# Shaping a minibinder against ThiS

The target is ThiS, a sulfur carrier protein from an Akkermansiaceae bacterium.

Target sequence: MISASKISLIAKTARFPNNSLSGGNYFMKIHLNGNPHELEKPIHLADLLENIGFGGKPVVVELNEEAVFPRDYSKVIVEEGARVEVVTLAAGG

The site combines nonpolar strand and loop residues with several glutamates and the start of a helix. The binder is an 85-residue helical protein.

Starting binder: MPSFIEVFKRKIRRFVRLFRRKNISPDEWKRQVKRLIKYIDVVLELFERIAARGSDEDKEHLKIIKRLFRAFARKLGSLFEALDD

The predicted pose of the binder on its target:
């Protein structure tokens, strides 16, 4: 029988993958600002930014450690294992 | 969400550290220089978009900032050429 301490460890290591609250398939995974993020399929960077609430906002975006020009957001595709960093240029910055 | 200032300062510190080590491979150095130059160019394009909606004074201030960033990027480019052996 699995001990209570092993159950707690398993729950601790698994608690972040519960992104399936969106009800989507686990088709692909990316990293967004250091956190796991799930996508049903590859999408353009522009669509990702819109989906996470940054559409039209003044942000610096890096895909796999390379900055992306805003004019290229609709040309660049975010795929399995991508590392996306989003940094705002909001008034405070 | 990380602050732009904090991210930019971290990028500069990492770049300086890599430059000071002098044992970095030429290929890795070239990649890091190109990434930093592109980051600066992207930031400048975003500043231009913000300034387009600002006052004439705001646009003039951003022109000065733009010149400073481009001068910095040119210095980075010359370091890149020094390692192009």

The binder's first helix lies against the target's Val87 and Leu89, while its second runs from the target's Glu65 past Val60 and Phe69 to Pro70 and Arg71. Every swap is in the binder, and the partners it touches belong to the target. All structures and binding outcomes here are computed, and none has been measured.

## 1. Pro2Asp/Lys11Met

Pro2 grazes the target's Val87, and Lys11 forms a salt bridge with Glu62. Against the starting design, Pro2Asp/Lys11Met is predicted to give a poorer binder. Neither new residue holds a contact, and the binder shifts, with its Arg14 taking over Glu62. Losing the original charge pair may contribute.

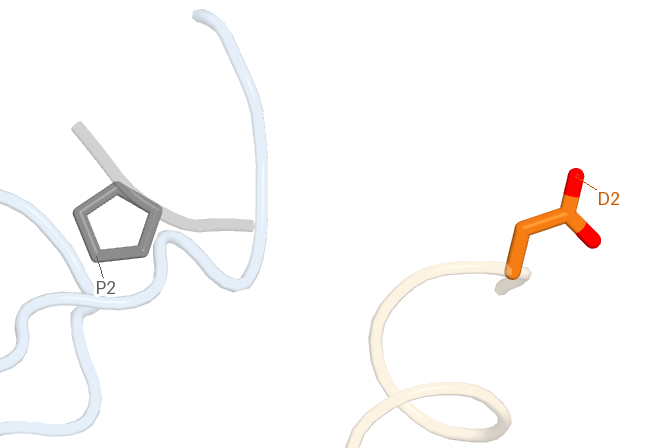
Pro2Asp, with the old binder laid onto the new pose and no target residue near enough to draw; close-ups show old side chains gray, new ones orange and target residues blue. Dashes in these pictures mark polar contacts in a single prediction; some don't hold up in repeat predictions, and the text doesn't count them.

## 2. Tyr39Glu/Arg49Leu

Tyr39 rests on the target's Val60, Glu62 and Ala67, and Arg49 on Pro70. With Tyr39Glu/Arg49Leu in place, the binder appears in the model to fall far below the starting design. No reliable pose emerges. Glutamate would plausibly replace ring packing with repulsion from Glu62.

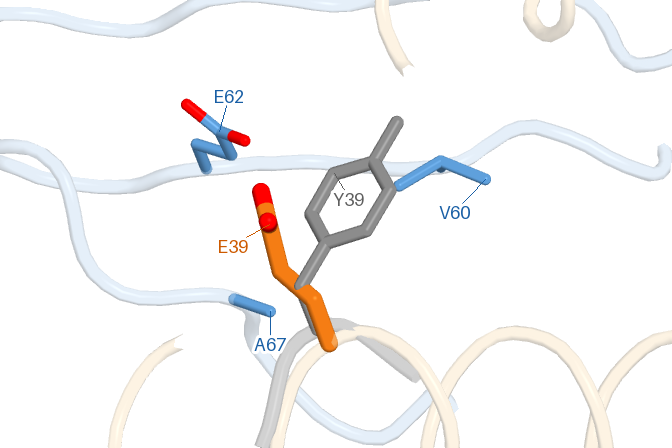
Tyr39Glu with the target's Val60, Glu62 and Ala67.

## 3. Met1Ser/Leu46Val

Met1 has no stable partner, while Leu46 contacts the target's Val60, Pro70 and Leu89. Where Met1Ser/Leu46Val is made, predicted affinity climbs, and this mutant becomes the best design so far. Ser1 stays free, while Val46 trades Val60 for Pro58 and Val59. The shorter side chain may seat the helix more snugly, though neither swap is tested alone.

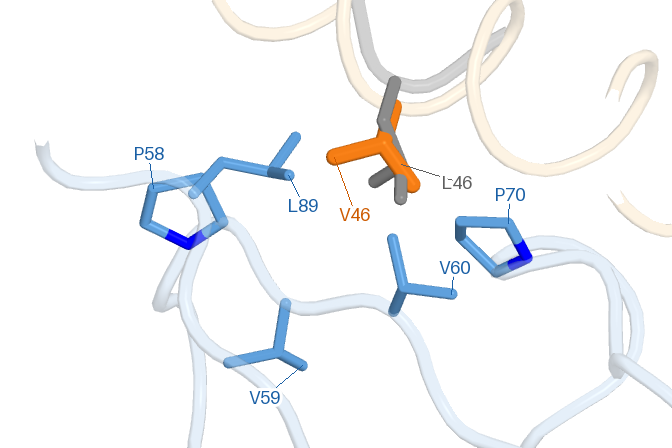
Leu46Val with the target's Pro58, Val59, Val60, Pro70 and Leu89.

## 4. Ile50Met/Ala73Arg

Ile50 lies against the target's Pro58 and Leu89; Ala73, in the third helix, is off the interface. Ile50Met/Ala73Arg is predicted to improve on the best design so far, and both swaps carry forward. Met50 keeps the same partners, Arg73 finds none, and the binder's Arg35 gains a hydrogen bond to the Glu65 backbone. Flexible methionine may fit better, but the contacts leave the cause open.

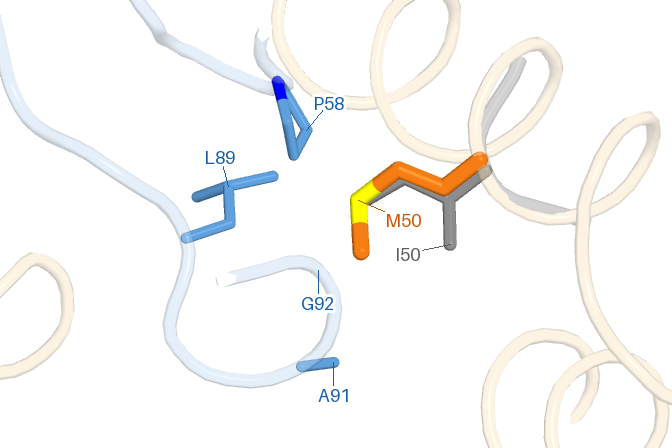
Ile50Met with the target's Pro58, Leu89, Ala91 and Gly92.

## 5. Arg35Asn/Arg49Pro

Arg35 holds the target's Glu65 by salt bridge and backbone hydrogen bond, and Arg49 leans on Pro70. With Arg35Asn/Arg49Pro, the modelled binder underperforms the best design so far. Both positions lose contact. Asparagine is short and uncharged, and proline tends to disrupt helices, so either could be responsible.

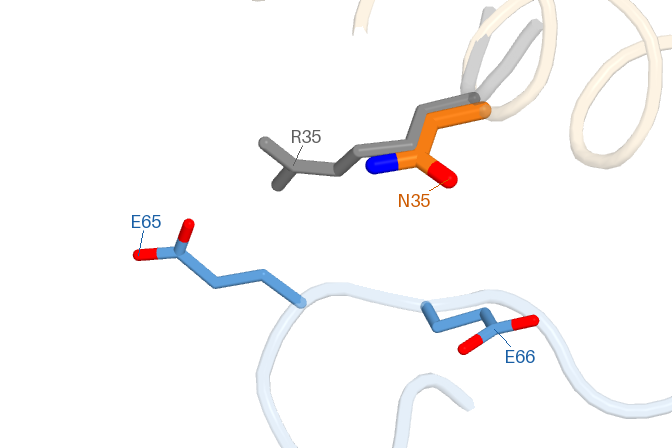
Arg35Asn with the target's Glu65 and Glu66.

## 6. Asp41Gly/Glu45Lys

Asp41 and Glu45 both touch the target's Phe69. Glu45 also meets Pro70 and grips Arg71 by salt bridge and backbone hydrogen bond. Where Asp41Gly/Glu45Lys is made, computed affinity drops steeply. The model cannot place the binder reliably. Lysine probably repels Arg71, while glycine may loosen the helix.

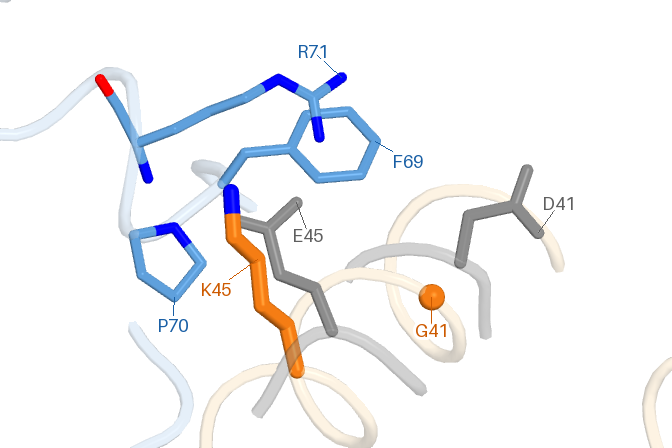
Asp41Gly/Glu45Lys, overlaid on the earlier pose, with the target's Phe69, Pro70 and Arg71.

## 7. Val42Gln/Arg53Phe

Val42 nestles against the target's Ala67, Val68 and Phe69, and Arg53 brushes Gly56. Against the best design so far, Val42Gln/Arg53Phe is predicted to bind less well. Phe53 has no partner. Gln42 adds hydrogen bonds to the Val61 and Val68 backbones, but the binder's Lys38 loses its bond to Ala67. The longer side chain may disturb its neighbors, so new bonds need not mean a gain.

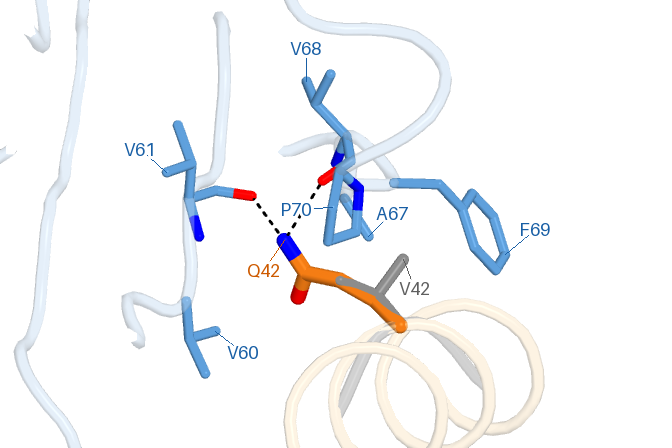
Val42Gln with the target's Val60, Val61 and Ala67 through Pro70.

## 8. Arg35Trp/Val42Phe

Arg35 pairs with the target's Glu65, and Val42 sits against Ala67 through Phe69. With Arg35Trp/Val42Phe, the binder is expected to trail the best design so far by a wide margin. Its placement becomes uncertain. Tryptophan gives up the charge pair, and phenylalanine probably overfills valine's space.

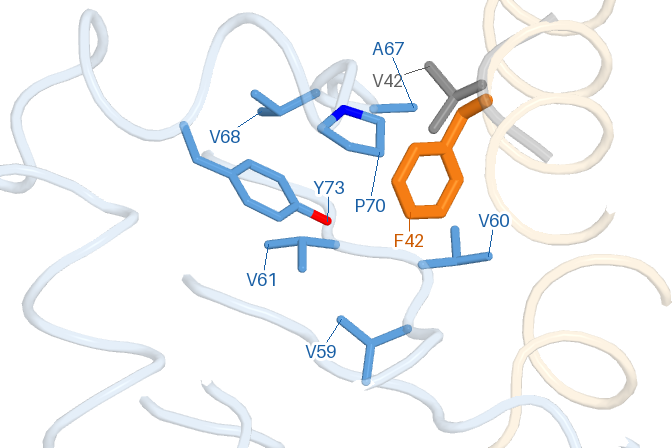
Val42Phe, overlaid on the earlier pose, with target residues including Val60, Ala67 and Val68.

## 9. Glu45Lys/Arg49Lys

Glu45 bridges to the target's Arg71, and Arg49 contacts Pro70. Where Glu45Lys/Arg49Lys is made, predicted affinity plunges. No dependable pose is found. The swap at 49 conserves charge, so suspicion falls on the charge reversal at 45, shared with mutant 6.

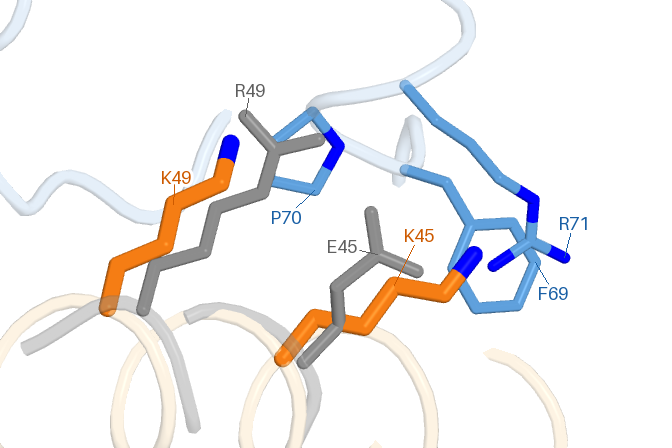
Glu45Lys/Arg49Lys, overlaid on the earlier pose, with the target's Phe69, Pro70 and Arg71.

## 10. Lys38Gln/Asp41Phe

Lys38 forms a salt bridge with the target's Glu66 and a hydrogen bond to the Ala67 backbone; like Asp41, it touches Phe69. Lys38Gln/Asp41Phe is predicted to make a weaker binder than the best design so far. Gln38 keeps the backbone bond but loses Glu66, while Phe41 still meets Phe69. The missing charge may matter, as may the added bulk.

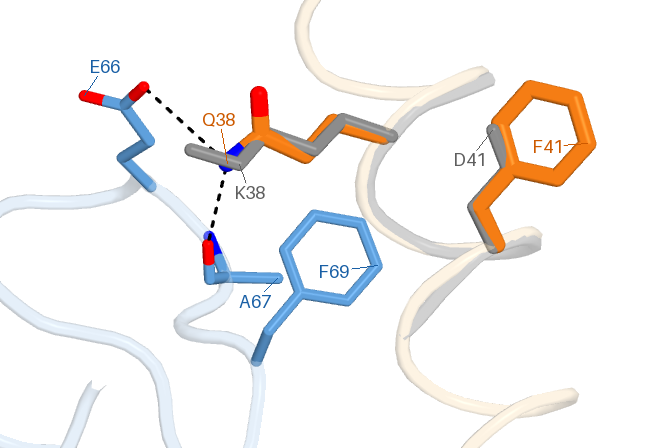
Lys38Gln/Asp41Phe with the target's Glu66, Ala67 and Phe69.

## 11. Tyr39Phe/Arg53Leu

Tyr39 covers the target's Val60, Glu62 and Ala67, while Arg53 skims Gly56. With Tyr39Phe/Arg53Leu, the modelled binder roughly matches the best design so far, which stays in place. Phe39 retains only Ala67, and Leu53 has no steady contact. Both the tyrosine hydroxyl and Arg53 seem dispensable.

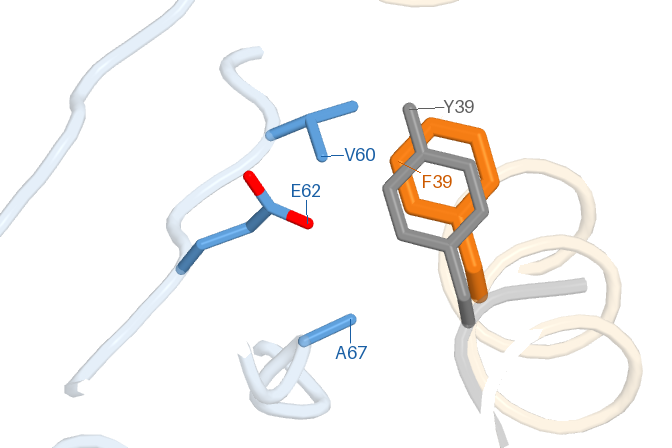
Tyr39Phe with the target's Val60, Glu62 and Ala67.

## 12. Ser3Ala/Arg35Lys

Ser3 lightly touches the target's Val87, and Arg35 holds Glu65. Where Ser3Ala/Arg35Lys is made, predicted affinity rises, giving a new best design so far. Lys35 keeps the salt bridge and lies against Glu65, and Ala3 grazes the target's Ala11 and Val87. The binder's Ser1 now meets Leu89 and hydrogen-bonds to the Thr88 backbone. This extra foothold may help, though neither swap can claim sole credit.

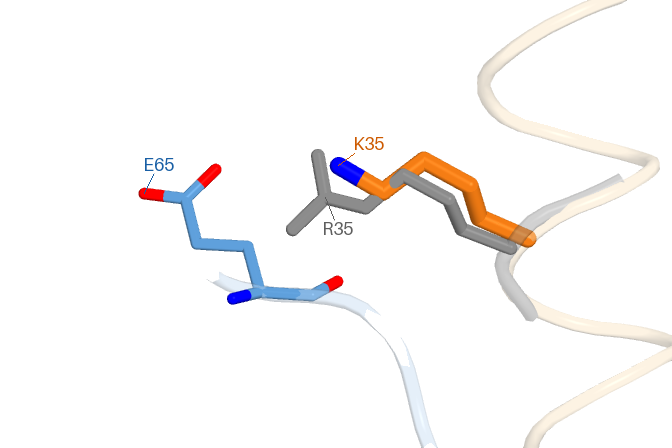
Arg35Lys with the target's Glu65, the old binder laid onto the new pose.

## 13. Phe4Met/Lys35Leu

Phe4 rests on the target's Val87 and Leu89, and Lys35 pairs with Glu65. Against the best design so far, Phe4Met/Lys35Leu is predicted to leave a poorer binder. Met4 trades Val87 for Val60, Leu35 touches Glu66 without a salt bridge, and Ser1 loses its bond to Thr88. Removing the charge at 35 again accompanies a decline, but the lost ring could also contribute.

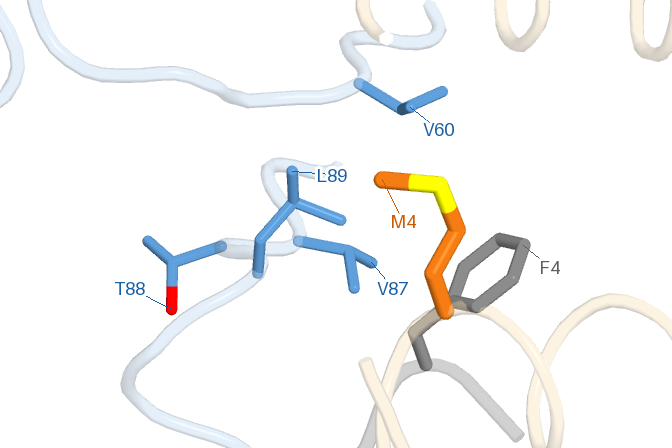
Phe4Met with the target's Val60, Val87, Thr88 and Leu89.

## 14. Val7Ala/Leu62Ile

The binder's Val7 contacts the target's Val87, while its Leu62 is off the interface. With Val7Ala/Leu62Ile, the binder appears in the model about level with the best design so far, and neither swap is kept. Ala7 only brushes Val87 and Ile62 stays clear, suggesting that packing at position 7 contributes little.

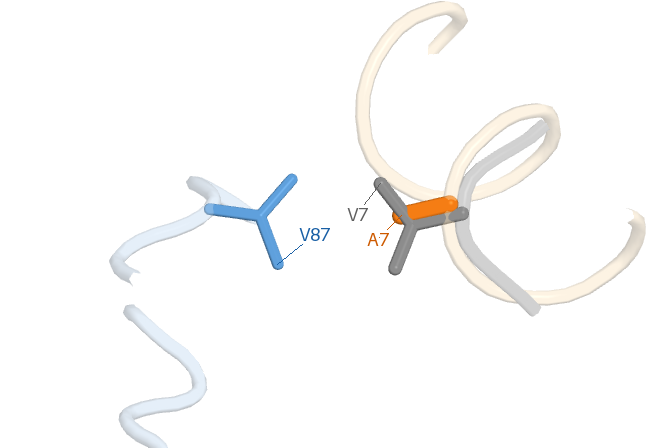
Val7Ala with the target's Val87.

## 15. Val42Tyr/Arg49Tyr

Val42 fits against the target's Ala67 through Phe69, and Arg49 against Pro70. Where Val42Tyr/Arg49Tyr is made, computed affinity falls sharply. The model finds no convincing arrangement. As in mutant 8, a ring at 42 probably crowds the target, though Tyr49 may add to the cost.

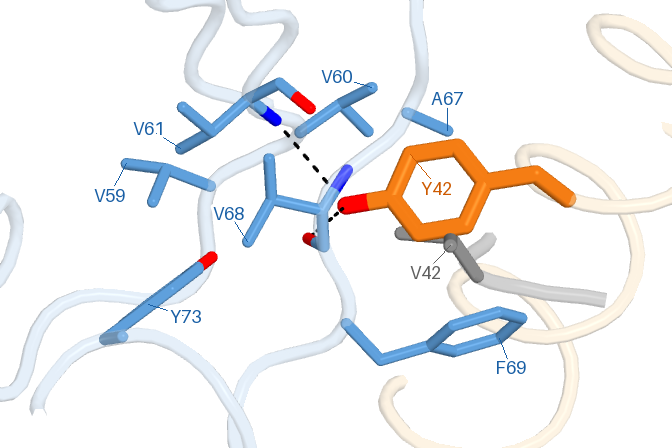
Val42Tyr, with target residues including Val60, Ala67, Val68 and Phe69.

## 16. Pro2Leu/Lys38Arg

Pro2 now has no steady partner, while Lys38 engages the target's Glu66, Ala67 and Phe69. Pro2Leu/Lys38Arg is predicted to leave binding essentially unchanged, so the best design so far stands. Leu2 stays free, and Arg38 reproduces lysine's contacts. Either long, positive side chain seems to serve.

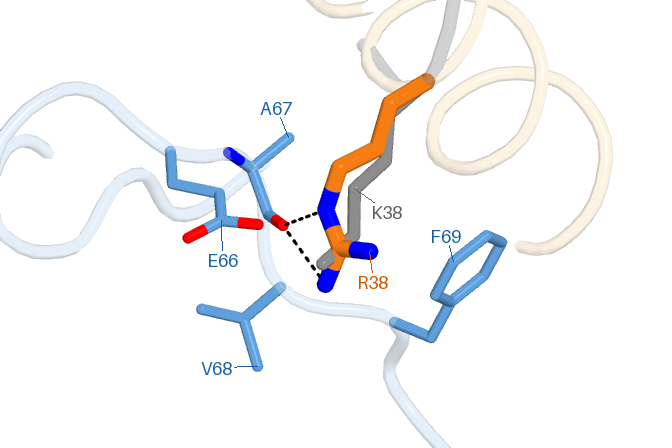
Lys38Arg with the target's Glu66 through Phe69.

## 17. Glu6Ile/Asp41Phe

Glu6 grazes the target's Ile7, and Asp41 touches Phe69. With Glu6Ile/Asp41Phe, the binder is expected to fall well short of the best design so far. Ile6 loses contact and Phe41 stays on Phe69. As in mutant 10, Glu45 loses its hydrogen bond to the Arg71 backbone, hinting that Phe41 disturbs it. The contacts do not fully explain so large a drop.

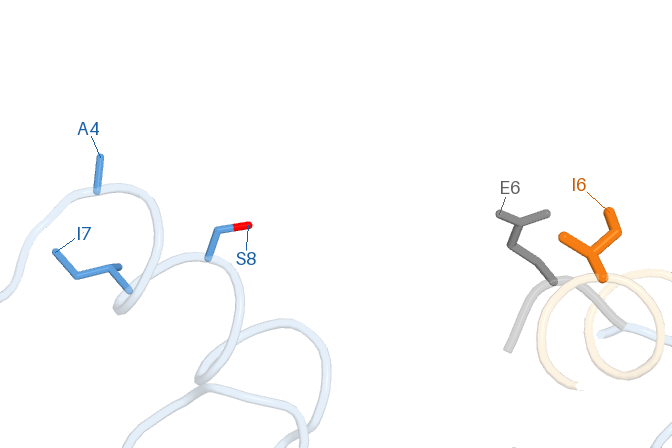
Glu6Ile with the target's Ala4, Ile7 and Ser8.

## 18. Ile5Ala/Glu6Asp

Ile5 has no target partner, and Glu6 only skims the target's Ile7. Where Ile5Ala/Glu6Asp is made, predicted affinity is roughly preserved, and the mutant is not adopted. Neither new residue makes steady contact, which fits a peripheral role for both positions.

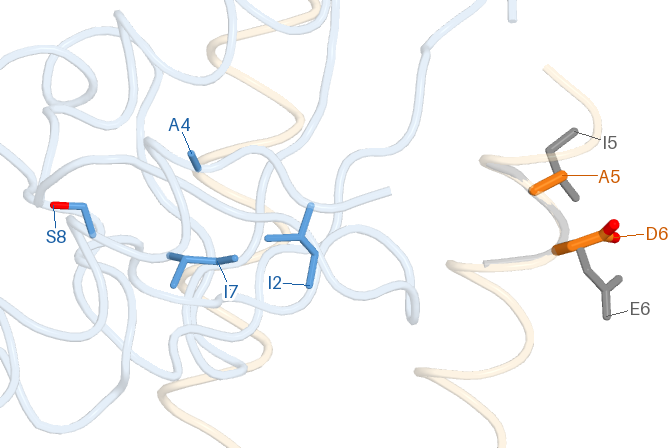
Ile5Ala/Glu6Asp with the target's Ile2, Ala4, Ile7 and Ser8.

## 19. Tyr39Met/Glu45Gln

Tyr39 lies over the target's Val60, Glu62 and Ala67, and Glu45 holds Arg71. Against the best design so far, Tyr39Met/Glu45Gln is predicted to give a much poorer binder. No trustworthy pose remains. Glutamine keeps glutamate's shape without its charge, suggesting that the salt bridge matters, but the ring at 39 disappears too.

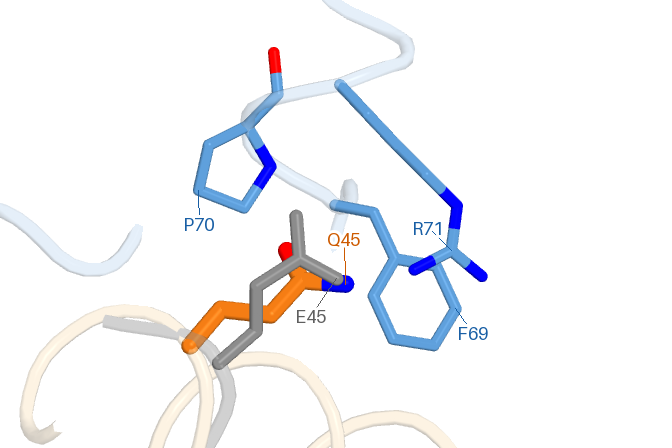
Glu45Gln, overlaid on the earlier pose, with the target's Phe69, Pro70 and Arg71.

## The final design

The best overall is mutant 12, carrying Met1Ser/Ser3Ala/Arg35Lys/Leu46Val/Ile50Met/Ala73Arg. It is predicted to bind far better than the start, with a confidently modelled interface.

Final binder: SPAFIEVFKRKIRRFVRLFRRKNISPDEWKRQVKKLIKYIDVVLEVFERMAARGSDEDKEHLKIIKRLFRAFRRKLGSLFEALDD

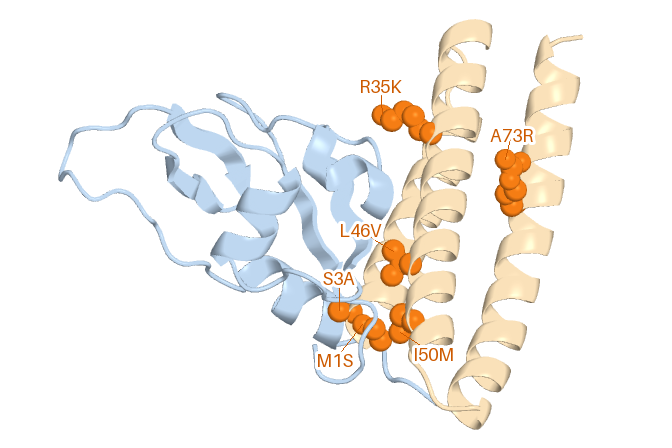
The final complex, with the target pale blue, the binder pale orange and side chains changed from the start as orange spheres.

## What ThiS wants from a binder

The predictions favor an interface carried by the binder's second helix, though paired swaps make each preference an inference. Its nonpolar center suits compact valines at 42 and 46, tyrosine or phenylalanine at 39, and methionine at 50 against the target's Pro58 and Leu89.

Around that center, they favor complementary charges: lysine or arginine at binder positions 35 and 38 for the target's Glu65 and Glu66, and glutamate at 45 for its Arg71. The binder's Ser1, Phe4 and Lys11 supply supporting contacts, while positions 5, 7 and 53 appear more forgiving.

The predictions argue against removing or reversing those charges, enlarging 42, losing the ring at 39, or putting glycine or phenylalanine at 41. Arg49 is safest kept, since every mutant replacing it is computed to bind worse, although always alongside another suspect swap.